Side-chain swaps in a nanobody against a Xanthomonadales transmembrane protein

The target was a transmembrane protein from Xanthomonadales, or possibly one domain of it: MPAWLRALAWGAGALWTAPNTAIGLLIGSFGMLRGARVHFSRSEHALVFSRWPWGPGGAITFGNSIVHTGDSLDRRCPTYAHRAGRCVEPAVRLGDHERAHVLQYMALGPLFLPLYLLGGGISGRNRFERAADRYALTGRGWWPAQLPD

The starting nanobody, numbered sequentially rather than by an antibody scheme, was: QLQLVESGGGLVQAGGSLRLSCTASGSADAMGWFRQGPGKEREFVAYITILTGKTYYADSVKGRFTISRDNAKNTLYLQMNSLKSEDTAVYYCAAIRVGGYGFKVWGKGTRVTVSS

Computed backbone of the complex, before any changes:
Amino acid sequence: MPAWLRALAWGAGALWTAPNTAIGLLIGSFGMLRGARVHFSRSEHALVFSRWPWGPGGAITFGNSIVHTGDSLDRRCPTYAHRAGRCVEPAVRLGDHERAHVLQYMALGPLFLPLYLLGGGISGRNRFERAADRYALTGRGWWPAQLPD
Amino acid sequence: QLQLVESGGGLVQAGGSLRLSCTASGSADAMGWFRQGPGKEREFVAYITILTGKTYYADSVKGRFTISRDNAKNTLYLQMNSLKSEDTAVYYCAAIRVGGYGFKVWGKGTRVTVSS
Repeated sequence: MPAWLRALAWGAGALWTAPNTAIGLLIGSFGMLRGARVHFSRSEHALVFSRWPWGPGGAITFGNSIVHTGDSLDRRCPTYAHRAGRCVEPAVRLGDHERAHVLQYMALGPLFLPLYLLGGGISGRNRFERAADRYALTGRGWWPAQLPD
Repeated sequence: QLQLVESGGGLVQAGGSLRLSCTASGSADAMGWFRQGPGKEREFVAYITILTGKTYYADSVKGRFTISRDNAKNTLYLQMNSLKSEDTAVYYCAAIRVGGYGFKVWGKGTRVTVSS
């Protein structure tokens, strides 16, 4: 794919999910009042708010923005299947898991959150979460349309 | 049908080295090694992503074990150096199928015994 066409595709996806990104920028920016930091991550294709002072830990993605409580997205986290005790899997890089969500947001735009909730919300059964773990484990498969084995 | 066959297990003295092999009958998105010691739960050892070649290790084996793959032979290797008695286990090759979800393809295992 030519570089200019790839840039157009990324730009279109970013515009498509811009309302979601706006939510993340608002939430992330409130954290800056209490010491959160922001930087752009080329690898995650997102603005990353780190050291977010509230919430239960972990990370959450809104469009092209990621809000997390730690210092680095290199932190390793168990997959949903591993946390549920259903299998033995290695911990995955948090940033790789969240990057899958950025791609999902760019594909689905405003439709992502309604479809995510219909898929079961924050759970190991949710196809979007399973695809994100698959992407973090293998480097591919962020799109949830493929049926799991 | 993706099948995995391990080989290379055996008896080795502490401080020694051993190389395990796993031959795959087809393509995978990731391949790796897990182990189960006597009376213990199966635990992750190392894996490699097939497309990008990135490697991942359990903390207990970092610096001592090296995972690698020969694409031409469709074979996964685990080079185990500086072996300790706690490395004694049945070692399993495992894979994530192309387009698959999780490590769901398993070999029968190969026994590694580390003597003092």

Every structure and binding outcome here was computed, and none came from an experiment.

1. The first mutant, T55I, was computed to be favorable relative to the starting nanobody. Neither Thr55 nor the Ile55 that replaced it kept up any contact with the target, so the interface did not explain the gain. This mutant became the parent, the design on which further swaps were made.

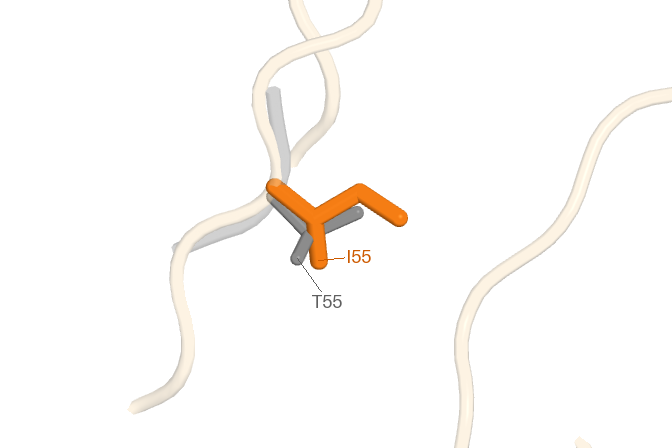
Close-up of T55I, with the old side chain gray and the new one orange; target residues, blue in the close-ups, were too distant to draw here. Only one of the repeated predictions is pictured each time, with dashes for its possible hydrogen bonds; some don't hold up in repeat predictions, and the text doesn't count them.

2. With Y47K, predicted affinity decreased sharply. In the parent, the nanobody's Tyr47 lay against target Pro90 and Leu137 and hydrogen-bonded to the backbone of Leu137. With lysine there, the nanobody could not be placed reliably on the target. A flexible, charged chain was probably a poor substitute for a ring on this nonpolar patch, and Tyr47 stayed.

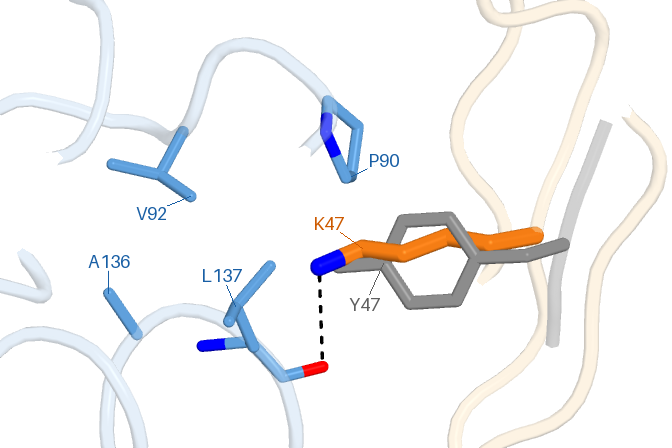
Y47K beside target Pro90, Val92, Ala136 and Leu137.

3. G99I, in the nanobody's CDR3 loop, left predicted affinity about the same. Gly99 had made a backbone hydrogen bond to target Arg134, whereas Ile99 rested against target Arg140. One contact may have made up for the other. The parent kept its glycine.

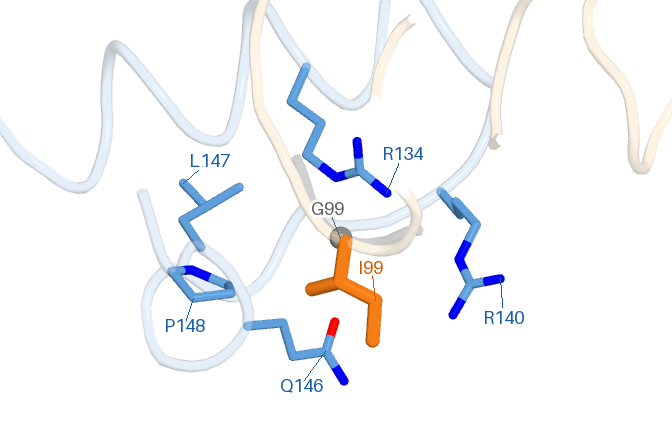
G99I with target Arg134, Arg140, Gln146, Leu147 and Pro148.

4. The CDR1 swap D29G was computed to be strongly unfavorable and was dropped. Asp29 had sat against target Thr138 and Arg140, forming a salt bridge with the arginine, and the glycine mutant had no dependable binding position. Losing the charge pair was a likely cause, although glycine could also have loosened the loop.

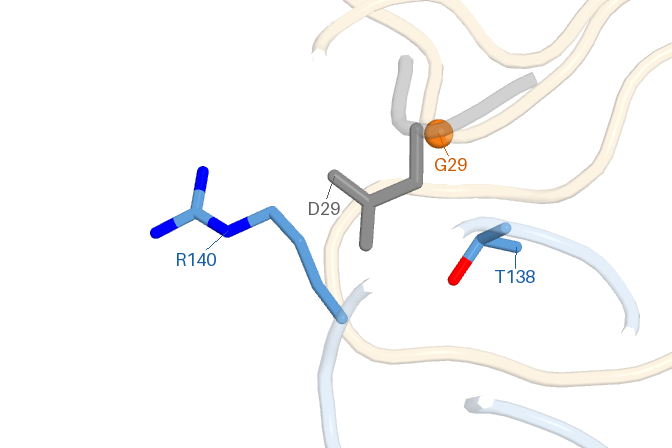
D29G next to target Thr138 and Arg140.

5. F103K brought a large decrease in predicted affinity. Near the end of CDR3, Phe103 had leaned on target Pro90 while its backbone hydrogen-bonded to target Glu89. The lysine mutant gave no convincing complex, which suggested that a positive charge, even near a glutamate, could not replace the ring's contact with proline. The parent was retained.

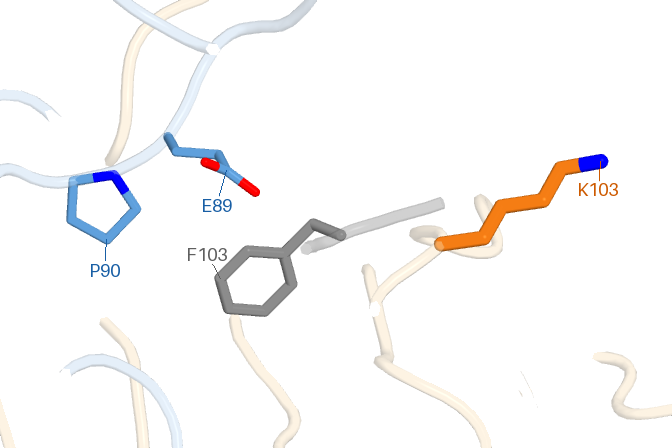
F103K laid onto the parent's pose, with target Glu89 and Pro90.

6. Predicted affinity decreased with A30S, in CDR1. Ala30 had only grazed target Thr138. Ser30 formed a hydrogen bond to the backbone of target Leu137, but the nanobody's Tyr47 lost its own bond to that backbone. The new hydroxyl may have displaced a more useful partner, and alanine was kept.

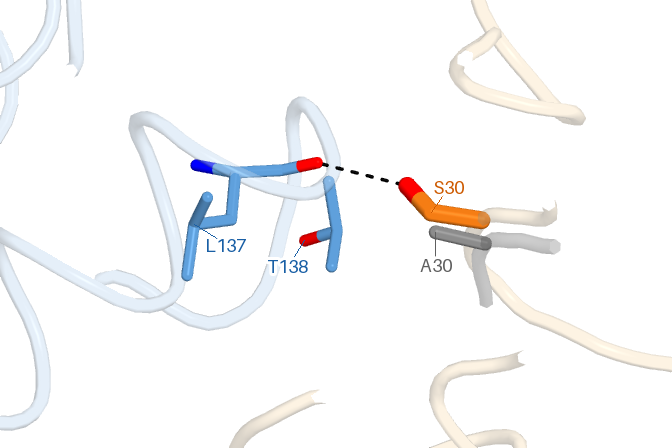
A30S alongside target Leu137 and Thr138.

7. The CDR3 mutant Y101A was computed to be roughly neutral. Tyr101 had lain against target Arg130, Arg134 and Leu147 and hydrogen-bonded to Arg134. Ala101 merely brushed target Glu89, Arg134, Leu137 and the tail from Leu147 to Asp149. Despite its contacts, the tyrosine side chain apparently contributed little net benefit in this parent. The swap was not carried forward.

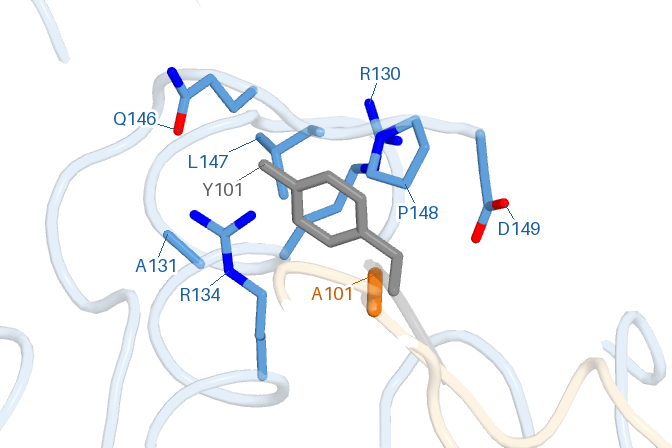
Y101A among target residues including Arg130, Arg134, Leu147 and Asp149.

8. F103Y was computed to be unfavorable. Tyr103 still met target Pro90, but the backbone hydrogen bond that Phe103 had made to target Glu89 was gone. Accommodating the extra hydroxyl may have shifted the backbone, while keeping the ring plausibly made the penalty milder than with lysine. Phe103 remained.

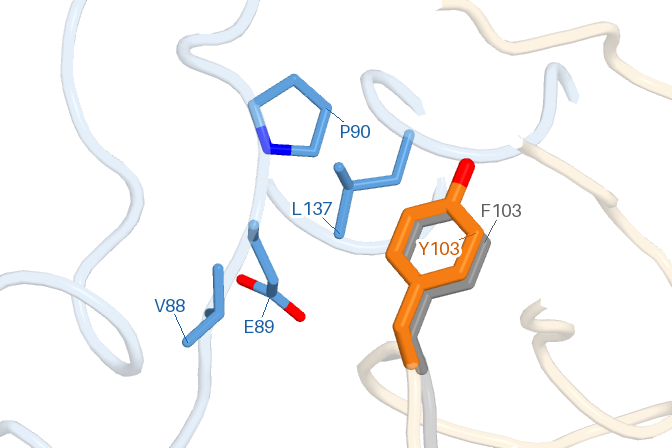
F103Y with target Val88, Glu89, Pro90 and Leu137.

9. For Y47F, predicted affinity decreased steeply, and the parent stood. Phenylalanine kept the ring that had covered target Pro90 and Leu137 but lacked the hydroxyl for bonding to the Leu137 backbone, and the mutant's placement became uncertain. Because only that hydroxyl had been removed, the result pointed to the hydrogen bond as an important anchor, in line with the A30S mutant.

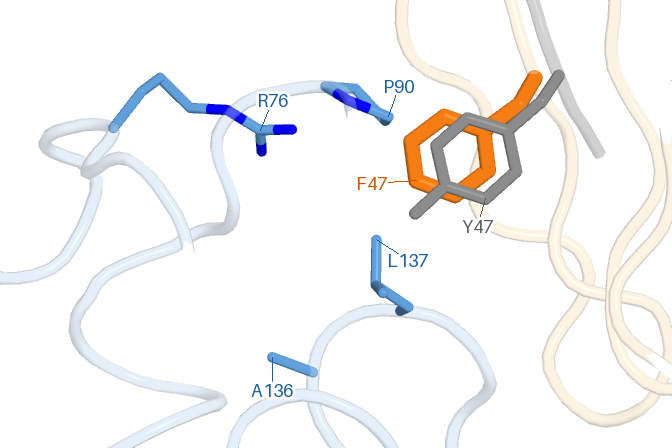
Y47F near target Arg76, Pro90, Ala136 and Leu137.

10. The F103L swap was computed to be highly unfavorable and was set aside. Where Phe103 had engaged target Pro90 and Glu89, the leucine mutant yielded no trustworthy arrangement. Together with the lysine and tyrosine results, this implied that hydrophobicity alone was insufficient. The position seemed to need a flat aromatic face, a common partner for proline.

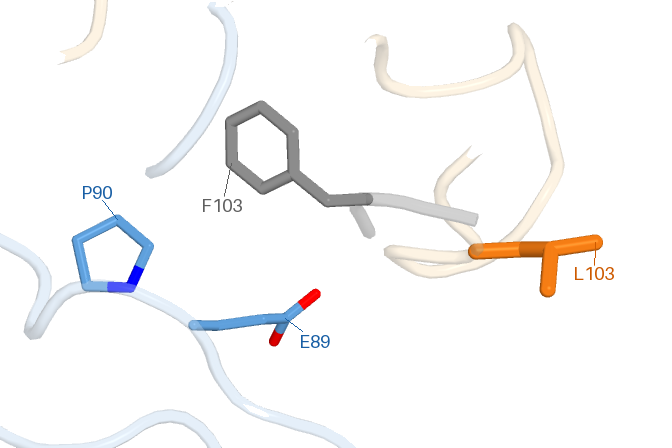
F103L superimposed on the parent's pose, beside target Glu89 and Pro90.

11. Y47S greatly decreased predicted affinity, so Tyr47 was kept. No well-defined complex emerged. Serine offered a hydroxyl, but it was probably too short to reach the backbone of target Leu137, and it had no ring to set against target Pro90. The site appeared to require both parts of tyrosine together.

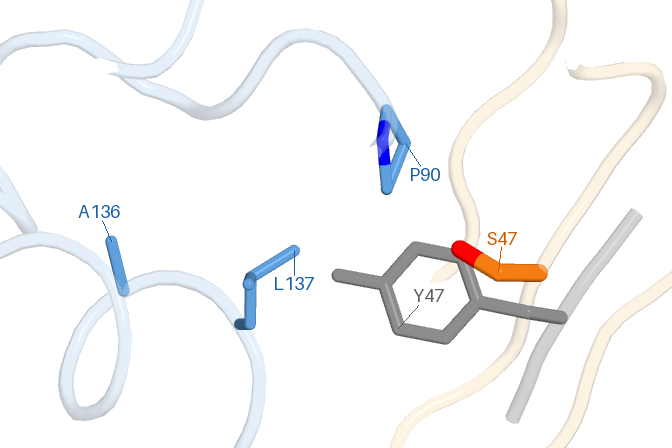
Y47S with target Pro90, Ala136 and Leu137.

12. With G102L, in CDR3, predicted affinity increased sharply. Gly102 had made only glancing contact with target Glu89 and Leu137. Leu102 nestled against target Cys87, Glu89 and Asp149, and its backbone hydrogen-bonded to Asp149. That aspartate also gained a salt bridge with the nanobody's Arg97, plus packing and a backbone hydrogen bond from its Tyr101, while nanobody Tyr56 parted from target Arg76. Leucine seemed to fill an open space and help gather the loop around the end of the target chain. This mutant, carrying T55I/G102L, became the parent.

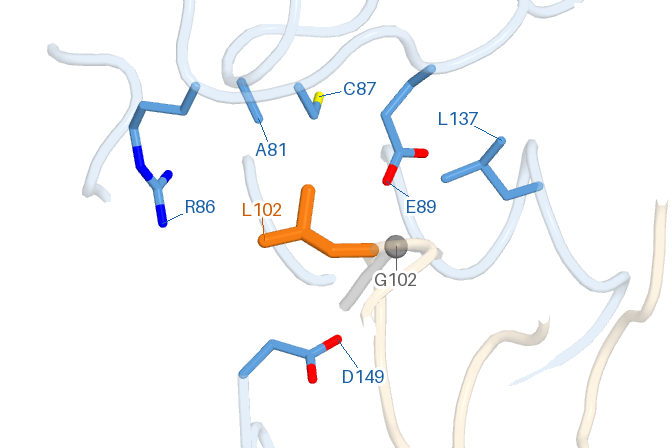
G102L among target Ala81, Arg86, Cys87, Glu89, Leu137 and Asp149.

13. Against the new parent, V98Y was computed to be strongly unfavorable. In CDR3, Val98 had lightly touched target Arg140 and Pro148. Tyr98 pressed against Arg140, and nanobody Tyr56 returned to target Arg76. These contacts did not clearly explain the loss, though the bulky ring may have nudged the nanobody into a poorer orientation. Valine stayed.

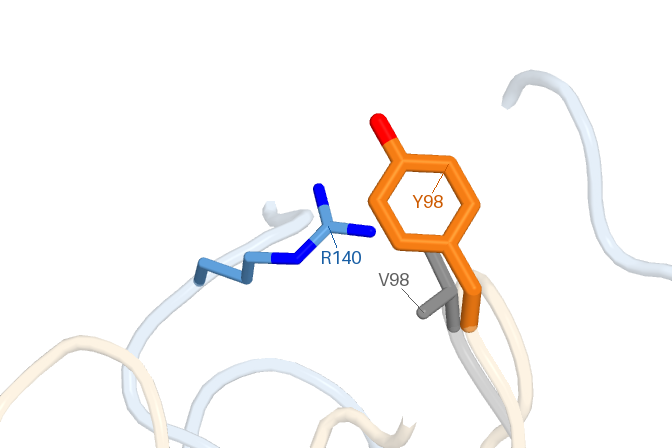
V98Y beside target Arg140.

14. A large decrease in predicted affinity followed L102Q. Gln102 lay against target Ala81 and Glu89, giving up leucine's contacts with Cys87 and Asp149. The nanobody's Arg97 and Tyr101 also lost their hold on Asp149, and its Tyr56 again met target Arg76. Since neither glycine nor the polar glutamine supported the network around Asp149, nonpolar bulk was probably what mattered. Leu102 was retained.

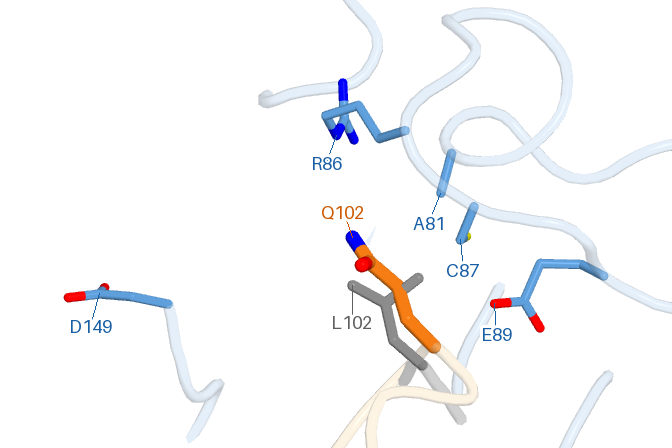
L102Q with target Ala81, Arg86, Cys87, Glu89 and Asp149.

15. Y47K, now made on the T55I/G102L parent, was again computed to be highly unfavorable. This time the nanobody could be placed, but Lys47 only skimmed target Pro90 and Leu137 and lacked tyrosine's hydrogen bond. The salt bridge from nanobody Arg97 to target Asp149 disappeared, and nanobody Tyr56 regained target Arg76. The improved CDR3 apparently could not compensate for losing Tyr47, and the parent was unchanged.

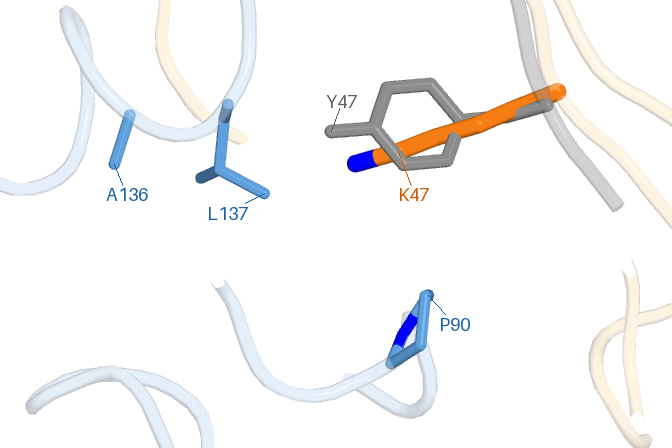
Y47K alongside target Pro90, Ala136 and Leu137.

The best design overall was T55I/G102L, with a confidently modelled interface and a predicted affinity far above that of the start: QLQLVESGGGLVQAGGSLRLSCTASGSADAMGWFRQGPGKEREFVAYITILTGKIYYADSVKGRFTISRDNAKNTLYLQMNSLKSEDTAVYYCAAIRVGGYLFKVWGKGTRVTVSS

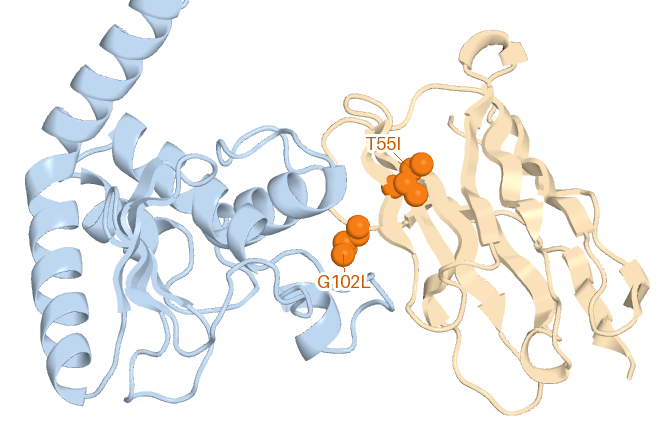
The whole final complex, with the target pale blue, the nanobody pale orange, and its Ile55 and Leu102 side chains as orange spheres.

The predictions favored a binder that held target Pro90 and Leu137 with aromatic side chains. On the nanobody, position 47 called for tyrosine, with both ring and hydroxyl, and position 103 did best with phenylalanine. They also favored Asp29 opposite target Arg140, and a nonpolar leucine at 102, with which nanobody Arg97 and the CDR3 backbone engaged target Asp149. Ile55 helped for reasons the contacts did not reveal. The nanobody's Phe34, Phe44, Thr49, Leu51, Ile96 and Lys104 added packing but were never varied, while positions 99 and 101 each tolerated a swap before Leu102 was present.

The predictions argued against lysine at 47 or 103, and even against conservative replacements of those aromatics. Other swaps to avoid were glycine at 29, a potentially competing hydroxyl at 30, a bulky ring at 98 and a polar amide at 102.